# Tuning a nanobody against a bacterial nucleotidyltransferase

The target, a bacterial nucleotidyltransferase or one domain of it: MTPDDDVPDLTAFESALSRLTDALAQSKSEWVRDASIQRFEFTIELAWKAVARFARREGIECVSPRQAFRAAFKLGWIEDDDVWLAMVEDRNFTSHTYNEGLAEQLYARLPRYQEAQSQLLERLRQLW

The starting nanobody: QVKLEESGGGLVQAGGSLRLSCAASGRTSSIYMMGWFRQTPGKERELVAAIHWRSGGTHYADSVKGRFTISRDNAKSTVYLQMNSLKPEDTAVYYCAAVLRPSPDDYWGPGTQVTVSS

In silico complex, binder last:
Amino acid sequence: MTPDDDVPDLTAFESALSRLTDALAQSKSEWVRDASIQRFEFTIELAWKAVARFARREGIECVSPRQAFRAAFKLGWIEDDDVWLAMVEDRNFTSHTYNEGLAEQLYARLPRYQEAQSQLLERLRQLW
Amino acid sequence: QVKLEESGGGLVQAGGSLRLSCAASGRTSSIYMMGWFRQTPGKERELVAAIHWRSGGTHYADSVKGRFTISRDNAKSTVYLQMNSLKPEDTAVYYCAAVLRPSPDDYWGPGTQVTVSS
């Protein structure tokens, strides 16, 4: 049976997050680090769009990642507003020039970010 | 999507040199980094060298430092691996890989055999 358009589809977000999780489980290397950062950027894009779709069903319009995660916090879908704002800042930063020192710092934060995103995915599933 | 195609593999005597090329086609404007991996039968694929597309920053496995050089030609969407002072231990299938921005997966070429004889 095809998915119902009235039910927000979490498949893309789940798939992207699974790929990030797999990358973080690999032995660390410069390749894995930088690939994980790109996968993280992709997960944040899909996470905020998923949140925006759920928020619209609650009558809230979100047109940016910051707006979406702020709404998720108010609606009780995420617990730690600071972590999610940090993710948005890190995503915006990585769209600029390469800096190995900052890439190392971001990579070190990715396990915490992956955990937060997994919790959001689970929470959104429970809303349906 | 990008398609990757390696060339330049072959048979060479120990102490010799080879230059591998990997041409990318498709969404090449989205390339974030490219690199070379190698694999021998029954072992895991290992990173040999990587290069960031815009900055040119590089990384090398310890086993190849000082002998191998990765470079790129952004205009041709091509990455190269210059392999000097080759050893029998360098014998492997060499795979080209790419990461796009943003991308959930790595992209891989079909591989090219490098054989270093005594």

The site is a mostly helical surface. Target Trp31 sits among the nanobody's Met33, Phe37, Leu47, Ala50, Ala97 and Val99. The nanobody's CDR1 and CDR2 loops meet target Asp34, while CDR3 reaches target Arg19, Gln38, Arg39 and Phe42. Numbering runs sequentially along each chain and follows no antibody scheme.

All structures and effects on binding described here are computer predictions, not laboratory measurements. Each trial alters the working design, the best so far, and is compared with it.

1. Q: What does Ser103Asp do in CDR3? A: The predicted effect is neutral. Serine only grazes target Gln38 and Arg39, whereas aspartate hydrogen-bonds to Gln38 through its backbone, as binder Leu100 now does too. Some packing on target Arg19 and Trp31 is lost, perhaps offsetting the gain. Serine stays.

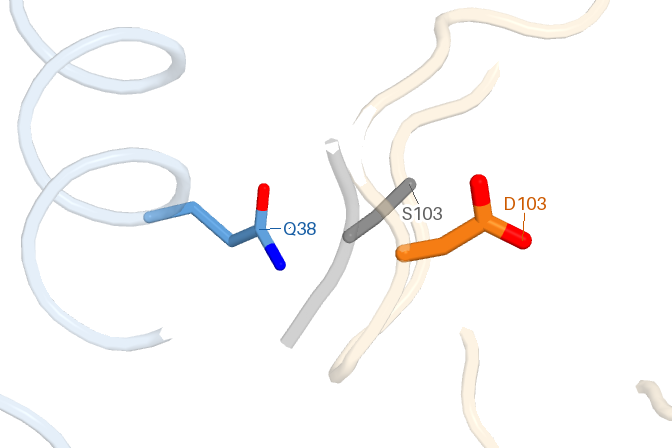
Ser103Asp beside target Gln38, with the old side chain gray, the new one orange and the target blue. Dashes in these pictures mark polar contacts in a single prediction; a bond that most other predictions lack is treated as absent in the text.

2. Q: How does Tyr32Arg/Asp106Leu fare? A: The predicted effect is strongly negative. Tyr32 originally rests against target Asp34 and Gln38, while Asp106 hydrogen-bonds to target Trp31 and forms a salt bridge with Arg39. The variant cannot be placed reliably on the target and is dropped. Either change, or both, could be responsible.

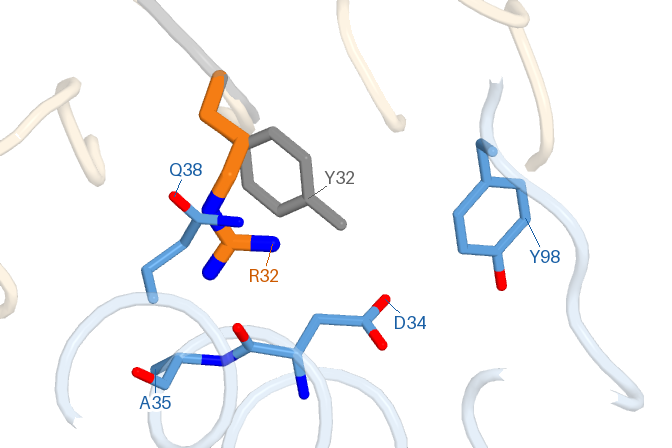
Tyr32Arg, overlaid on the earlier pose, with target Asp34, Ala35, Gln38 and Tyr98.

3. Q: What about His52Gly in CDR2? A: It has a large negative predicted effect. Histidine hydrogen-bonds to target Asp34 and lies against Tyr98; with glycine, no convincing complex emerges. Removing the side chain probably costs both interactions and may loosen the loop, so histidine remains.

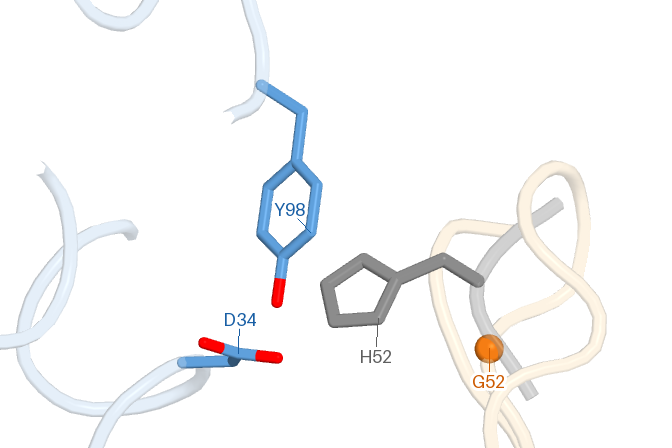
His52Gly with target Asp34 and Tyr98.

4. Q: What happens with Met33Phe in CDR1? A: The predicted effect is negative, and methionine is kept. Both side chains touch target Trp31, Asp34 and Ala35, and CDR3 even gains backbone bonds to target Gln38, so the contacts do not explain the result. Flexible methionine may simply fit better than a rigid ring.

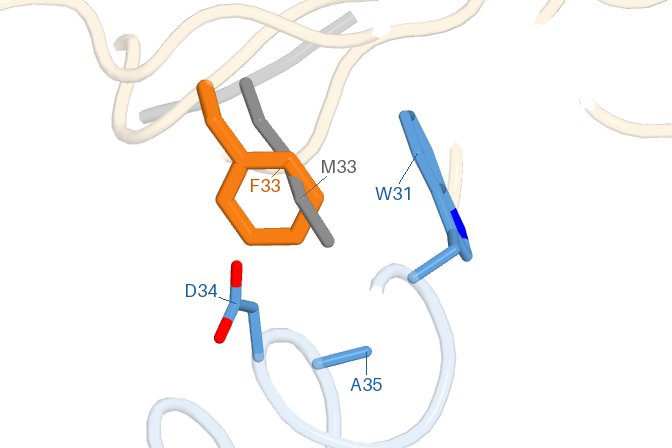
Met33Phe with target Trp31, Asp34 and Ala35.

5. Q: How does the design respond to Ala97Trp? A: The predicted effect is sharply negative. Alanine's methyl group sits against target Trp31, and the variant has no dependable binding pose. A second tryptophan likely needs more room than this spot offers. Alanine stays.

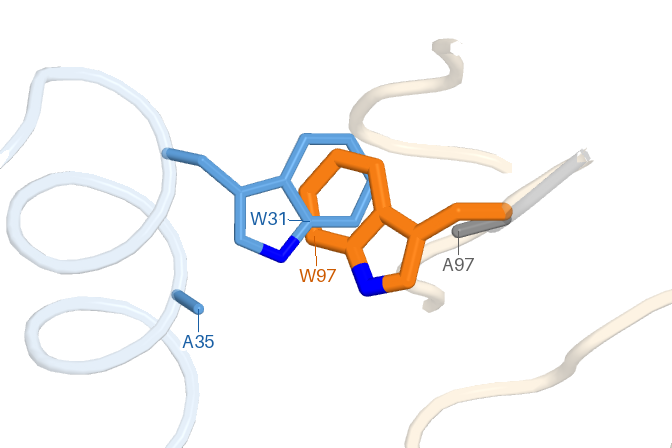
Ala97Trp, overlaid on the earlier pose, with target Trp31 and Ala35.

6. Q: What follows from Ser103Arg? A: A neutral predicted effect leaves the working design as it is. Arginine reaches target Phe42, which serine does not, but brings its positive charge near target Arg19. Binder Asp106 also loses its hydrogen bond to target Trp31, so gains and costs may cancel.

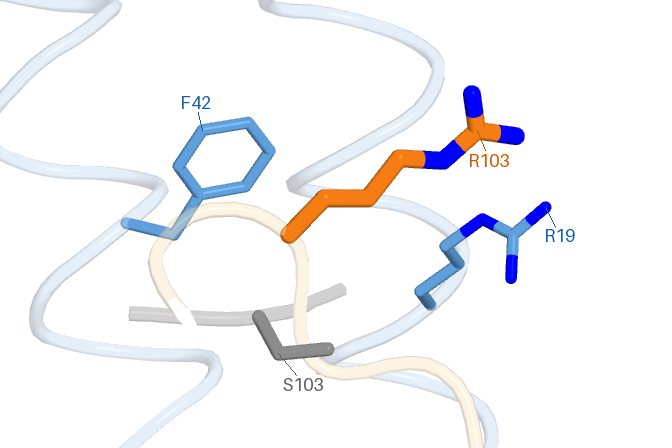
Ser103Arg with target Arg19 and Phe42.

7. Q: What does Pro104Val do in CDR3? A: The predicted effect is positive, and Val104 enters the working design. Valine keeps proline's packing against target Arg19 and Phe42, though the backbone bond to target Arg39 disappears. The contacts show no obvious gain; a branched side chain or a less constrained backbone may suit this patch.

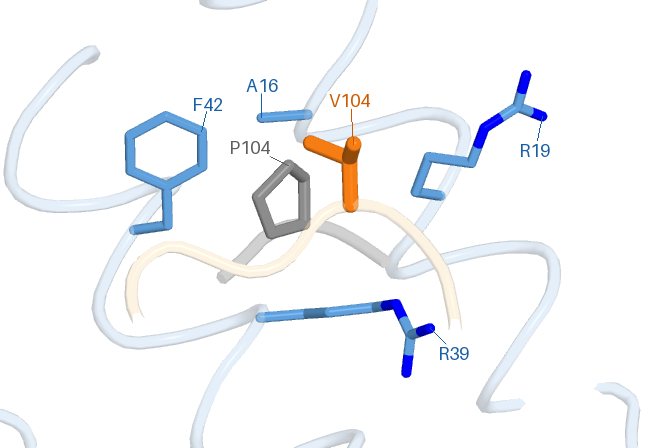
Pro104Val with target Ala16, Arg19, Arg39 and Phe42.

8. Q: How does Tyr32Asp fare in CDR1? A: Its predicted effect is strongly negative. Tyrosine leans on target Gln38 in the working design, while the variant finds no reliable placement. Aspartate removes the ring and may be repelled by target Asp34 nearby. Tyrosine is retained.

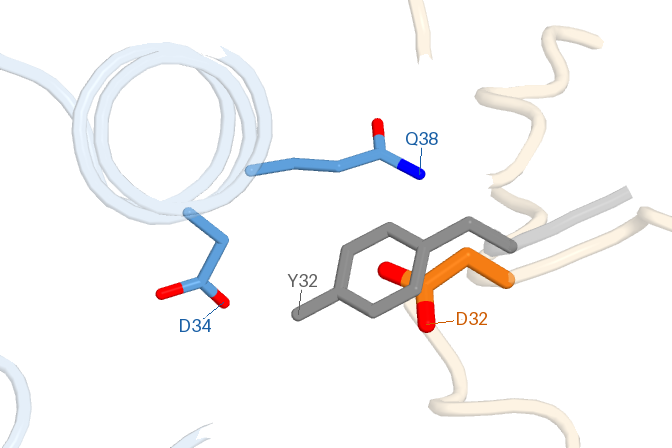
Tyr32Asp with target Asp34 and Gln38.

9. Q: What comes of Met33Glu/Asp106Thr? A: The pair has a large negative predicted effect and is set aside. Met33 had covered target Trp31, Asp34 and Ala35, and Asp106 had bonded to target Trp31 and Arg39; now the pose is uncertain. An acid beside target Asp34 and a lost salt bridge are both plausible causes, which this trial cannot separate.

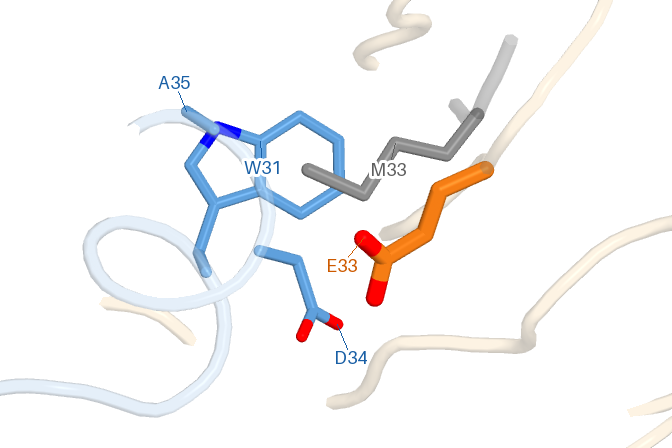
Met33Glu with target Trp31, Asp34 and Ala35.

10. Q: What about Thr58Asp in CDR2? A: Here the predicted effect is neutral. Neither residue makes lasting contact with the target, which probably explains why the added charge matters little. Threonine stays.

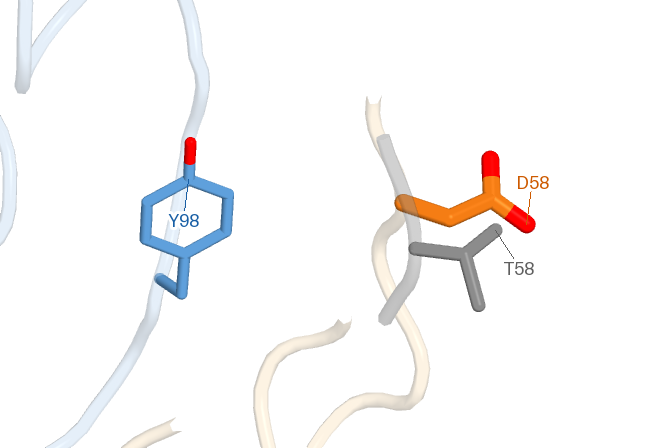
Thr58Asp with target Tyr98.

11. Q: What happens with Leu100Phe in CDR3? A: The change is neutral in prediction and is not kept. Leucine and phenylalanine both merely brush target Gln38. A little packing returns elsewhere, but the ring itself appears to find nothing to cover.

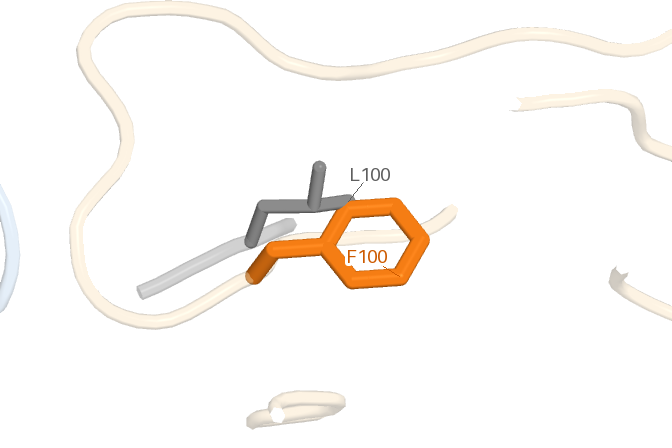
Leu100Phe, with no target residue close enough to draw.

12. Q: How does the design respond to Pro102Arg? A: The predicted effect is positive. Arginine preserves proline's contact with target Phe42 and adds a salt bridge to target Glu45, while the neighboring binder backbone gains hydrogen bonds to target Gln38 and Arg19. Its hydrocarbon stem and charged tip seem well matched to a ring beside an acid. Arg102 is carried forward.

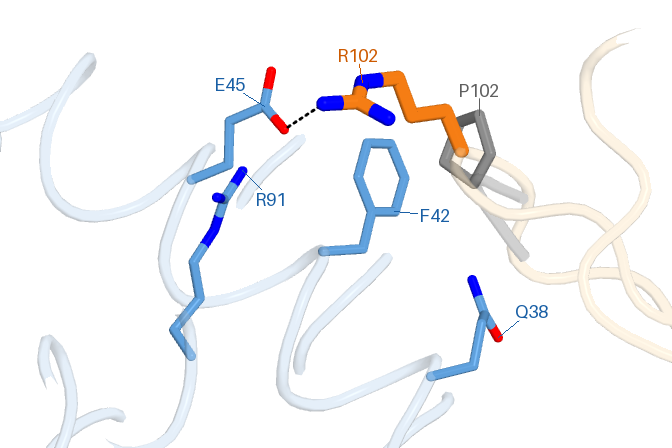
Pro102Arg with target Gln38, Phe42, Glu45 and Arg91.

13. Q: What does Gly57Gln/Leu100Trp do? A: Together they have a neutral predicted effect, and neither is adopted. Glutamine settles against target Tyr98, which glycine hardly reaches. Tryptophan keeps leucine's hydrogen bond to target Gln38, a backbone interaction that needs no particular side chain.

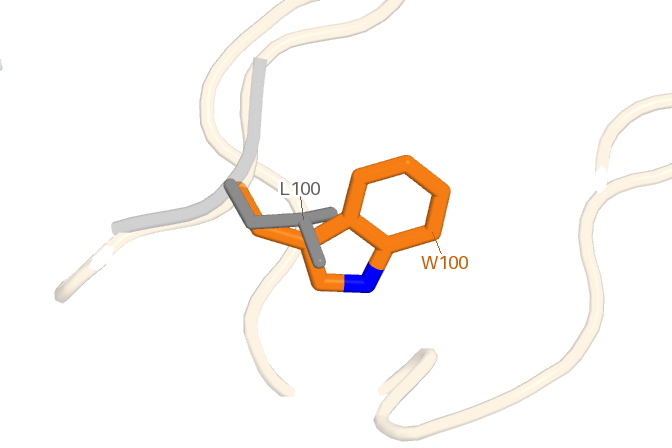
Leu100Trp, with no target residue near enough to show.

14. Q: What follows from Ala97Met? A: The predicted effect is strongly negative, so alanine remains. Methionine still touches target Trp31, but binder Asp106 loses its hydrogen bond to that residue, and binder Asp105 its salt bridge with target Arg19. As with tryptophan, extra bulk here probably disturbs the fit.

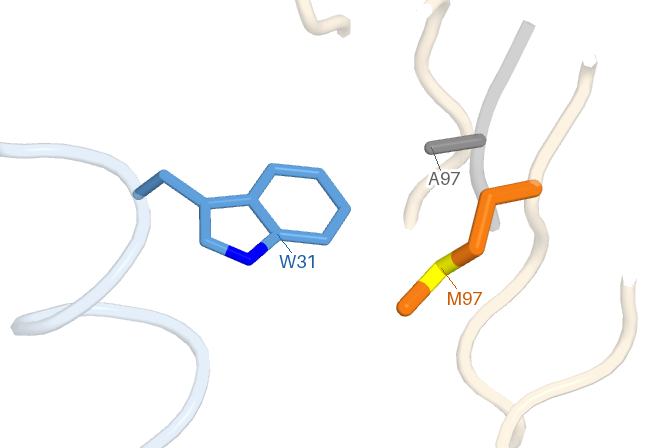
Ala97Met with target Trp31.

15. Q: How does Val104Tyr fare? A: Its predicted effect is negative. Tyrosine retains valine's packing on target Ala16, Arg19 and Phe42 and adds Arg39, yet binder residues 100, 101 and 103 lose their backbone bonds to target Gln38. The larger ring may shift the loop. Valine stays.

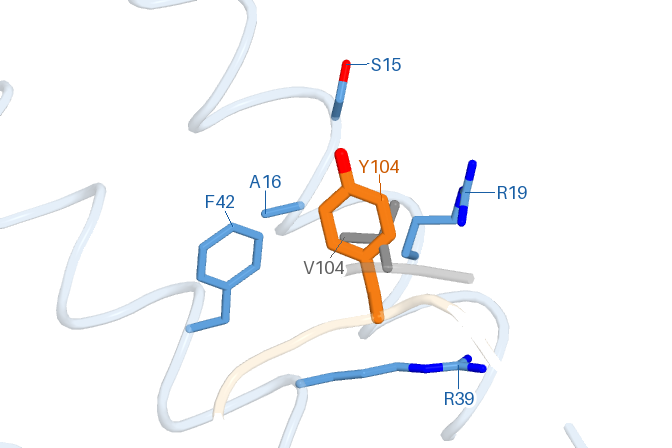
Val104Tyr with target Ser15, Ala16, Arg19, Arg39 and Phe42.

16. Q: What comes of Ser55Asp/Gly57Phe in CDR2? A: The predicted effect is positive, and both join the working design. The old residues only skim the target loop around Tyr98. Now Asp55 hydrogen-bonds to that tyrosine's backbone, and Phe57 lies against target Tyr98 and Glu100. Binder Arg54 and Arg101 also bond to the target backbone at Ser95 and Thr94, respectively. Fuller contact here likely helps, though neither change can be credited alone.

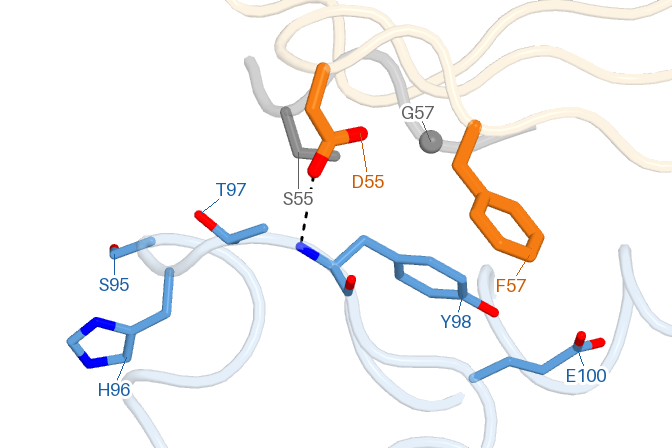
Ser55Asp/Gly57Phe with target Ser95, His96, Thr97, Tyr98 and Glu100.

17. Q: What happens with Val99Tyr in CDR3? A: The change has a negative predicted effect. Tyrosine keeps valine's contacts with target Trp31, Ala35 and Gln38 and adds a hydrogen bond to Arg39. However, binder Leu100 and Ser103 lose their backbone bonds to target Gln38, suggesting that the bulk displaces the loop. Valine is kept.

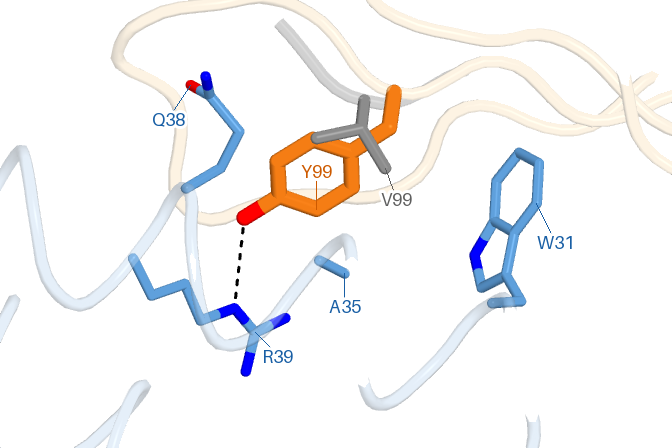
Val99Tyr with target Trp31, Ala35, Gln38 and Arg39.

The best design overall carries Ser55Asp/Gly57Phe/Pro102Arg/Pro104Val. Relative to the start, the predicted effect is strongly positive, and the interface is modelled with confidence.

Its sequence: QVKLEESGGGLVQAGGSLRLSCAASGRTSSIYMMGWFRQTPGKERELVAAIHWRDGFTHYADSVKGRFTISRDNAKSTVYLQMNSLKPEDTAVYYCAAVLRRSVDDYWGPGTQVTVSS

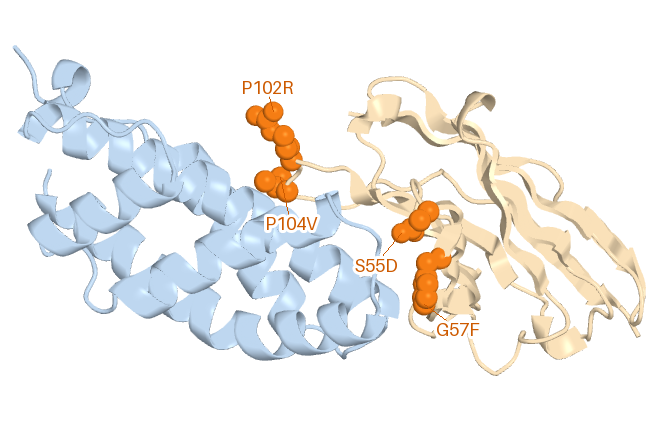
The final complex, with the target pale blue, the nanobody pale orange and side chains that differ from the start as orange spheres.

So what does this target want? The predictions favor a snug, mostly hydrophobic pocket around target Trp31, with flexible Met33, small Ala97 and compact Val99 alongside the binder's Phe37, Leu47 and Ala50. They also favor keeping the rings of binder Tyr32 and His52 beside target Asp34. Binder Asp105 and Asp106 pair with target Arg19 and Arg39, though neither is tested alone.

Around that core, the predictions favor a modest hydrophobic residue at binder position 104 and an arginine at 102 that spans target Phe42 and Glu45. In CDR2, they favor aspartate at 55 together with an aromatic ring at 57, facing target Tyr98. The replacements tried at binder positions 58, 100 and 103 make little difference.

The changes to avoid in the binder, by these predictions, are extra bulk at 97, tyrosine at 99 or 104, phenylalanine at 33, and loss of the rings at 32 or 52. A new side-chain contact appears to be a poor trade when it costs CDR3 its backbone hydrogen bonds to target Gln38.